# Design review: a minibinder against Onchocerca volvulus glutathione S-transferase 1

The target was the N-terminal domain of glutathione S-transferase 1 from Onchocerca volvulus, the parasitic worm that causes river blindness.

Target sequence: EKYTLTYFNGRGRAEVIRLLFALANVSYEDNRITRDEWKYLKPRTPFGHVPMLNVSGNVLGESHAIELLLGGRFGLLG

Starting 92-residue minibinder: GEEELEKALEFDRAHIVARRALVSGSPERRRAFLNLARLAKKRGFSVREVVLDALKAAAEAKFGDDEEAQERFIREHREALEEVIEEVEREN

Structure prediction before any mutation:
């Protein structure tokens, strides 16, 4: 399954998500965008926020939803 | 598995619906926020955190970088959403 994380180049709100991938040793595309890229992208996204996680074509934009998915799949929430 | 993805997508959608209902002034906005809040509780998240984050997201979506307009919008809707939070937190 393909995972693409879209966020700025920095820890911020994506830190937990990146940590979950690292702890599980699961491959993902770390799509680090610039502020200029985000200005263009923002009105074209379902949430208007980052981080966003694409899971084989399904886009999640709410941070709790992303953590729920990854924690559940990786066995890290229990 | 697919069950975890379905739960996450359900939550994600509830957030989008609530935010959009608030931005548009929909008569369904209270129901949308109740649904989001109940889902947050079911999944073990802070109801308050989830609801207030959605309010802030709606303000940003509606007014962009206009912080004063965002703050007015948040104040305008805060009381109604506090009632939603309290209602859901009392449910058992």
């Amino acid at each position: 399954e393909k995972y693409t994380l879209t966020y700025f180049n920095g820890r911020g709100r994506a830190e937990v998500i990146r940590l979950l991938f690292a702890l599980a040793n699961v491959s993902y595309e770390d799509n680090r965008i610039t502020r200029d890229e985000w200005k263009y992208l923002k009105p074209r996204t379902p949430f208007g926020h980052v981080p966003m996680l694409n899971v084989s074509g399904n886009v999640l934009g709410e941070s709790h939803a992303i953590e729920l998915l990854l924690g559940g799949r990786f066995g890290l929430l229990g | 598995g697919e069950e975890e993805l379905e739960k996450a997508l359900e939550f994600d959608r509830a957030h989008i619906v609530a935010r959009r209902a608030l931005v548009s002034g929909s008569p369904e906005r209270r129901r949308a926020f109740l649904n989001l809040a109940r889902l947050a509780k079911k999944r073990g998240f802070s109801v308050r955190e989830v609801v207030l984050d959605a309010l802030k997201a709606a303000a940003e979506a509606k007014f962009g970088d206009d912080e004063e307009a965002q703050e007015r919008f948040i104040r305008e809707h805060r009381e109604a959403l506090e009632e939603v939070i309290e209602e859901v937190e009392r449910e058992n």

The target site comprised a helix (H64, A65, E67, L68, L69, G72, R73), a strand (L60) and neighbouring loops (F47, H49, G61, E62). The binder laid helix 1 across this surface, with further contacts from helices 2 and 3 and the loop between them. All structures here were computer models, and every effect on binding was predicted from them rather than measured.

## 1. E2D/R13E/H15Q

E2D/R13E/H15Q left predicted affinity about the same, so the starting design remained the baseline. The binder's D2 formed a salt bridge with target R73 but also approached the like charge of target E1, effects that may have cancelled. In helix 1, Q15 lay against target E62 as histidine had, and position 13 made no lasting contact with either charge.

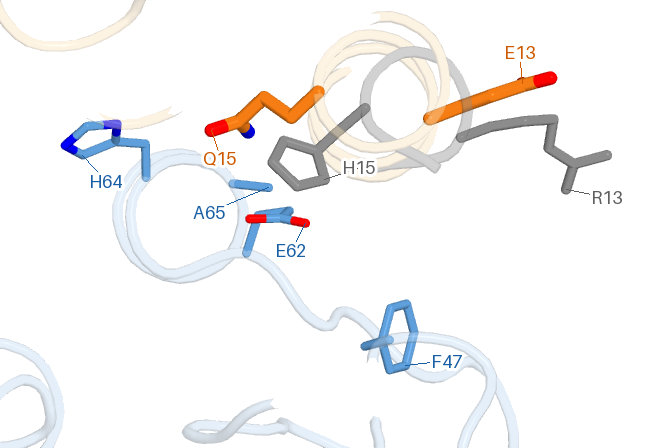
H15Q and R13E near target F47, E62, H64 and A65, with old side chains gray, new ones orange and target residues blue. Dashes in these pictures mark polar contacts in a single prediction; some don't hold up in repeat predictions, and the text doesn't count them.

## 2. G1Y/D12V/F45L

With G1Y/D12V/F45L, predicted affinity fell sharply, and the edits were dropped. The binder could no longer be placed reliably. In the baseline, its G1 had hydrogen-bonded to target R73, its loop residue F45 had covered target H64 and L68, and its D12 had hydrogen-bonded to the backbone of target G61 and E62. Valine's side chain cannot make such bonds, a plausible cause that this trial did not isolate.

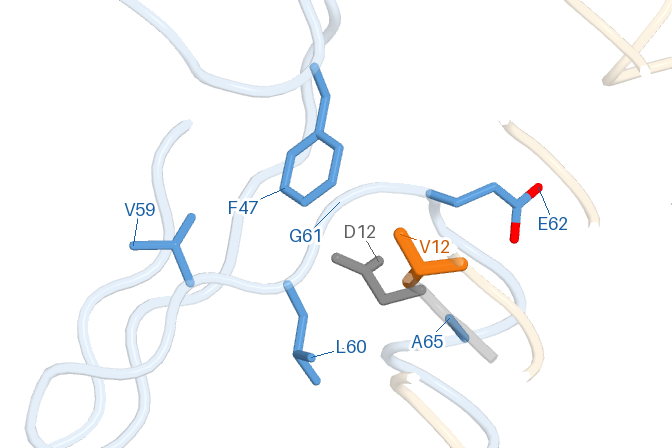
D12V beside target F47, L60, G61 and E62.

## 3. E2D/R43Y/K56E

E2D/R43Y/K56E raised predicted affinity and became the baseline. On binder helix 2, tyrosine took over arginine's contact with target L68, and an aromatic ring may suit that leucine better than a charged chain does. The binder's D2 had no stable partner, while E56 in helix 3 newly grazed the oppositely charged target R13. No edit could be credited alone.

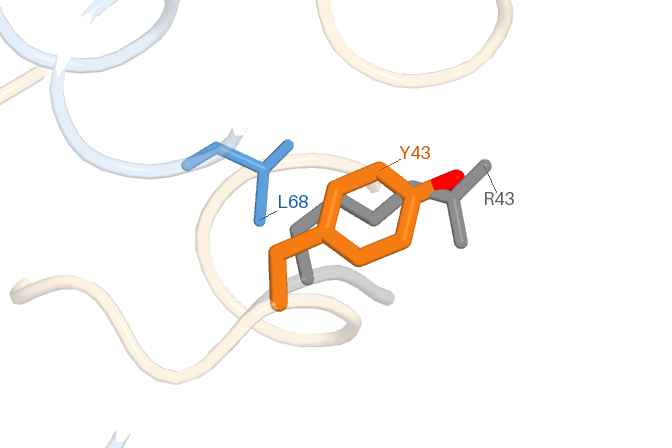
R43Y beside target L68.

## 4. F11T/H15V/R19L

After F11T/H15V/R19L, all in helix 1, predicted affinity fell steeply, and the baseline stood. The binder's F11 had spanned target H64 and A65, whereas threonine reached only A65. Its V15 met target F47 and E62, but L19 gave up arginine's hydrogen bond to the target F47 backbone. Reduced coverage and the lost bond probably both mattered.

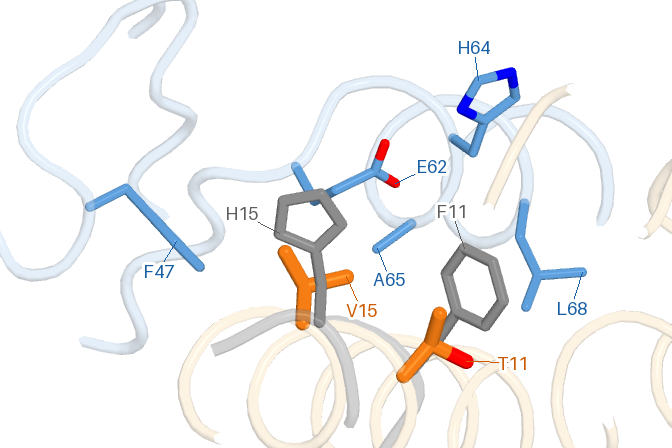
F11T and H15V with target F47, E62, H64, A65 and L68.

## 5. K7R/F11L/R20K

K7R/F11L/R20K brought a slight rise in predicted affinity and was carried forward. The binder's L11 retained target H64 and A65 and added L68, suggesting that an aromatic ring was not essential there. Binder positions 7 and 20 only brushed target L68 and P46, respectively, before and after.

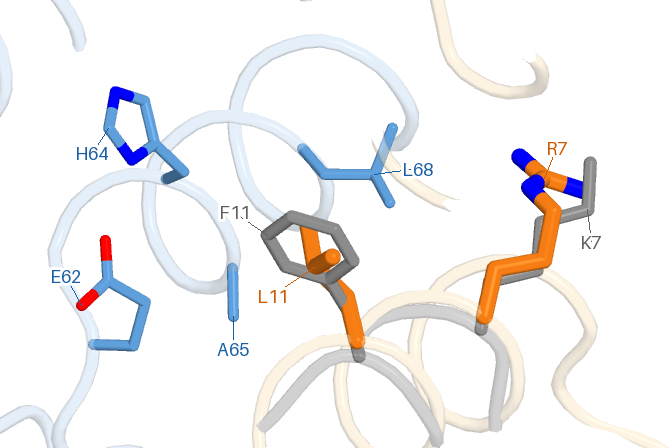
F11L and K7R with target E62, H64, A65 and L68.

## 6. E4N/D12V/Y43M

For E4N/D12V/Y43M, predicted affinity fell far below the baseline, which was retained. No dependable binding arrangement emerged. The binder's E4 had rested on target G72 and R73, and its Y43 on target L68. Valine again removed the side chain that bonded to target G61 and E62, which strengthened the suspicion against D12V without proving it.

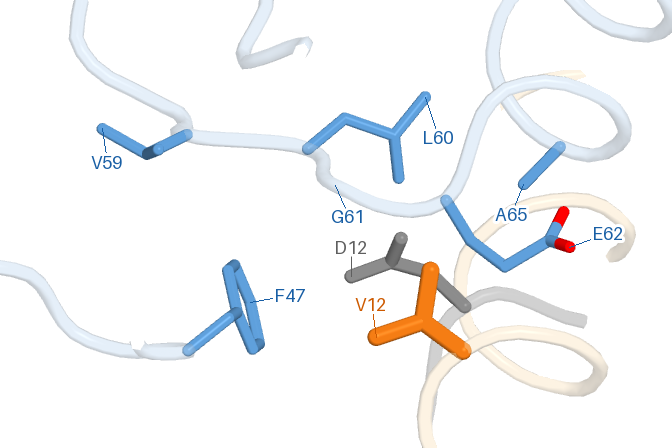
D12V among target F47, L60, G61, E62 and A65.

## 7. L9I

L9I made little difference to predicted affinity and was not kept. The binder's leucine had sat against target L60, which isoleucine only skimmed. Contacts gained elsewhere, including binder F45 with target E67, may have compensated.

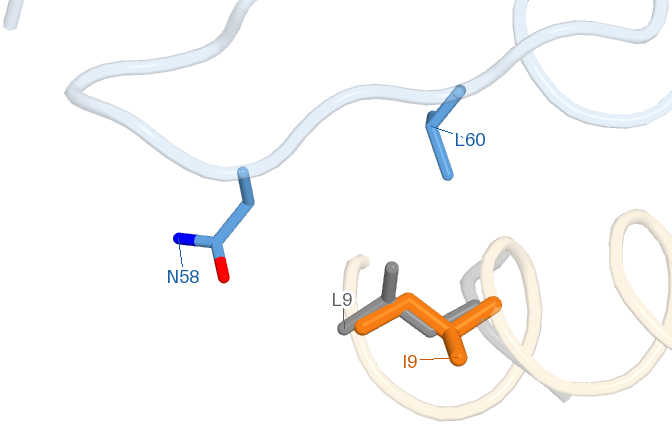
L9I beside target N58 and L60.

## 8. R7K/L11F/A54Q

With R7K/L11F/A54Q, predicted affinity rose, giving a new baseline. The binder's restored K7 and F11 touched the same target residues as R7 and L11. In helix 3, Q54 hydrogen-bonded to target E62, where alanine had made no consistent contact. That bond was the likeliest explanation, although A54Q was not tested alone.

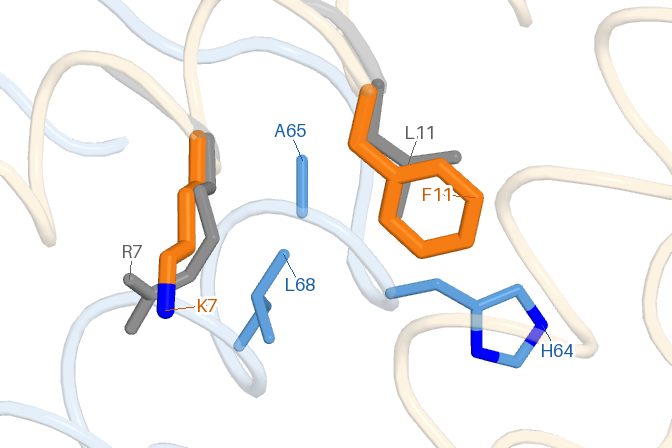
L11F and R7K with target H64, A65 and L68.

## 9. A8L/F11E/Q54K

A8L/F11E/Q54K produced a large fall in predicted affinity and was discarded. The binder's placement was too uncertain to read new contacts. Leucine may have crowded target L60 and L69, where the small binder residue A8 had fitted. F11E put a charge where the ring had covered target H64, A65 and L68, and Q54K replaced a hydrogen-bond partner of target E62.

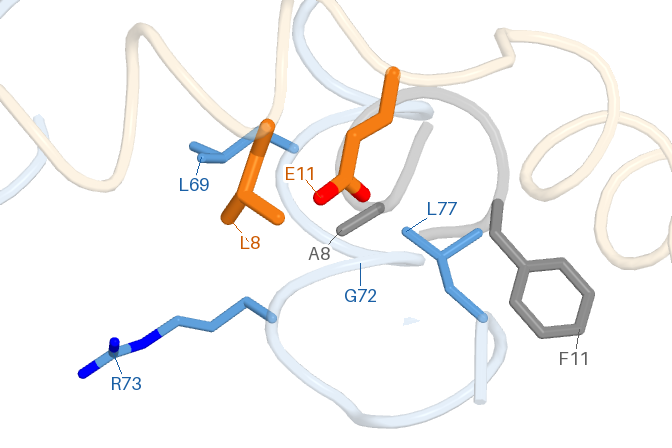
A8L and F11E, with the old binder laid onto the new pose and target L69, G72, R73 and L77 drawn.

## 10. A8W/E49L/D53T

Under A8W/E49L/D53T, predicted affinity fell heavily, leaving the baseline unchanged. The modelled complex was unreliable. Tryptophan was plausibly too bulky for the space beside target L60 and L69. However, the helix 3 edits also disturbed the surroundings of target H64, which binder E49 had touched and binder D53 had hydrogen-bonded.

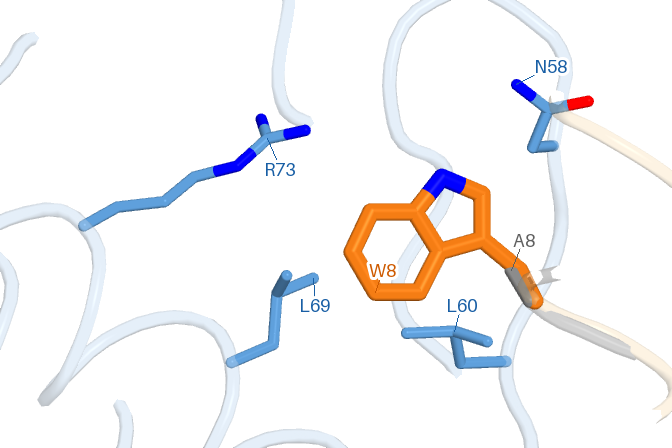
A8W, with the old binder laid onto the new pose and target N58, L60, L69 and R73 drawn.

## 11. L9F

With L9F, predicted affinity held roughly level, and leucine stayed. The binder's phenylalanine extended beyond target L60 to N58 and V59, while binder L5 lost its contact with target N58. Together with L9I, this suggested that position 9 tolerated several hydrophobic shapes.

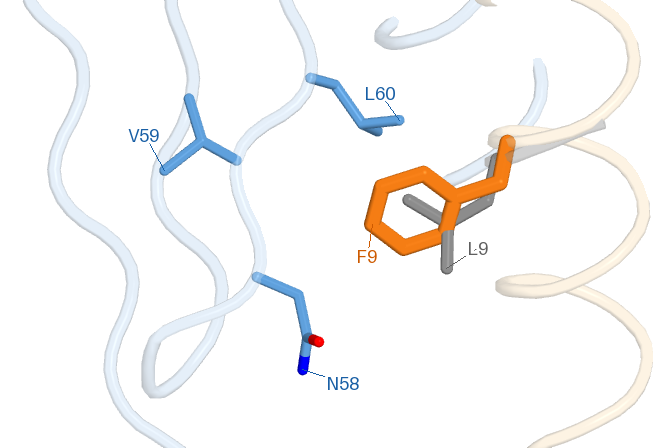
L9F beside target N58, V59 and L60.

## 12. A8I/R19K/V50H

A8I/R19K/V50H lowered predicted affinity greatly and was set aside. The binder's I8 touched target L60, A65 and L69, and its K19 preserved the salt bridge to target E62. Yet binder positions 11 and 50 both lost target H64, with H50 meeting target L68 instead. Extra bulk at position 8 or 50 may have shifted the fit.

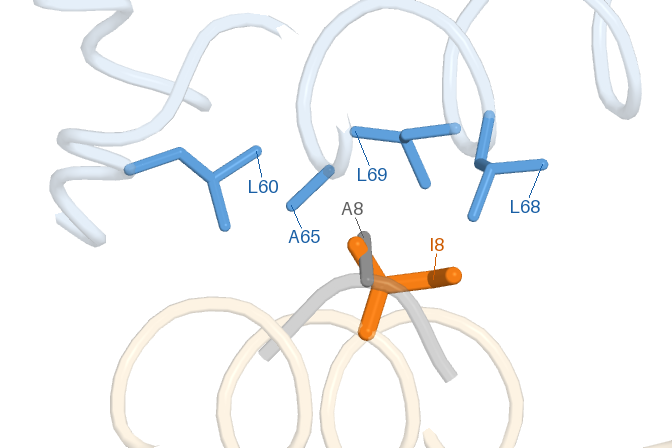
A8I among target L60, A65, L68 and L69.

## 13. D12N/H15L/Y43A

With D12N/H15L/Y43A, predicted affinity probably fell, so the baseline was kept. The binder's N12 preserved aspartate's bonds to the target backbone, and its L15 spread from target E62 to H64 and A65. Its A43 still touched target L68, though presumably over less surface than tyrosine. The contacts gave no clear explanation.

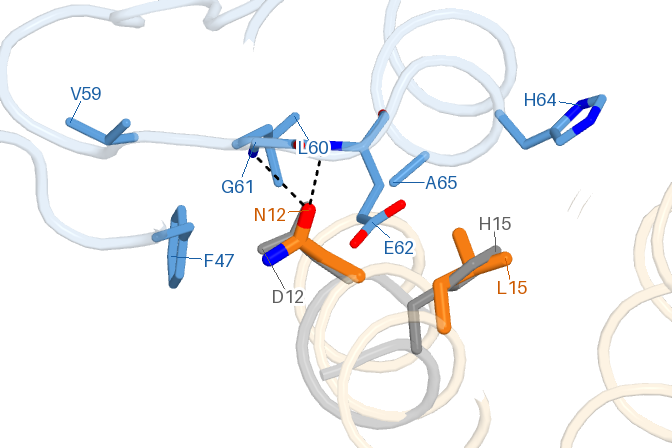
D12N and H15L with target L60, G61, E62, H64 and A65.

## 14. D12Q

On its own, D12Q raised predicted affinity and was adopted. The binder's glutamine kept the hydrogen bond to the target G61 backbone and added packing against target F47 and G61, while losing the bond to target E62 and the contact with A65. A longer, neutral side chain may have fitted better beside the acidic E62. Charge removal alone was an uncertain explanation, since asparagine had brought no gain alongside other edits.

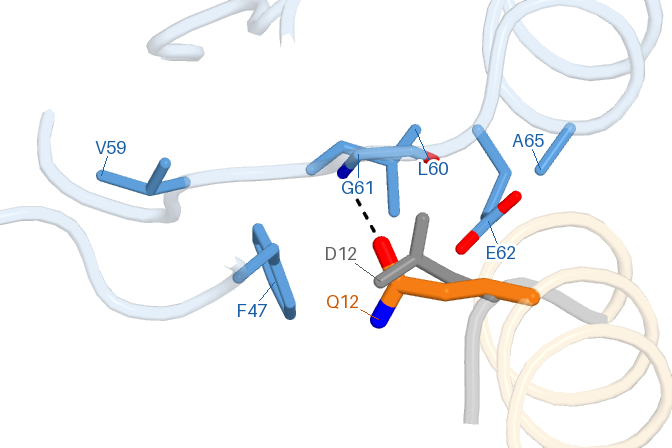
D12Q beside target F47, L60, G61 and E62.

## The final design and what the target favored

The design from trial 14 was the overall best, with predicted affinity far above the start and a confidently modelled interface. It carried E2D/D12Q/R20K/R43Y/A54Q/K56E.

Final sequence: GDEELEKALEFQRAHIVARKALVSGSPERRRAFLNLARLAKKYGFSVREVVLDQLEAAAEAKFGDDEEAQERFIREHREALEEVIEEVEREN

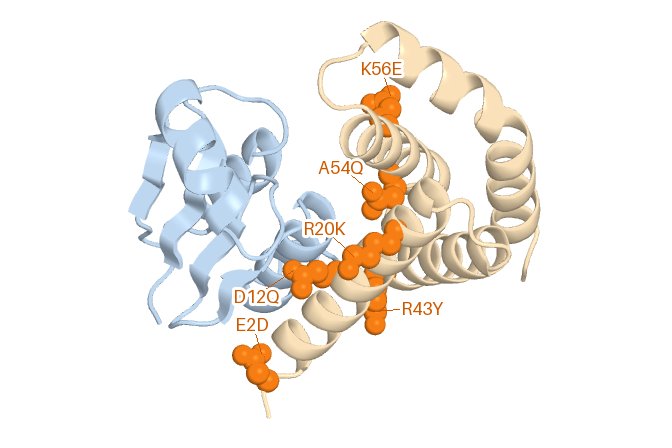
The final complex, with the target pale blue, the binder pale orange and side chains that differ from the start as orange spheres.

The predictions favored a polar side chain at binder position 12 that could bond to the target G61 backbone, with glutamine the best tried. Around it they favored alanine at 8 beside target L69, and phenylalanine or leucine at 11 over target H64, A65 and L68. Position 9 accepted leucine, isoleucine or phenylalanine near target L60.

The best model also placed binder Y43 and F45 on target L68, paired binder R19 with target E62, and surrounded target H64 with binder E49, V50 and D53. Glutamine at binder position 54 accompanied a gain, although its hydrogen bond was absent from the final interface.

The predictions argued against larger residues at binder position 8, valine at 12, and threonine or glutamate at 11, though each of these cautions rested on trials with several edits.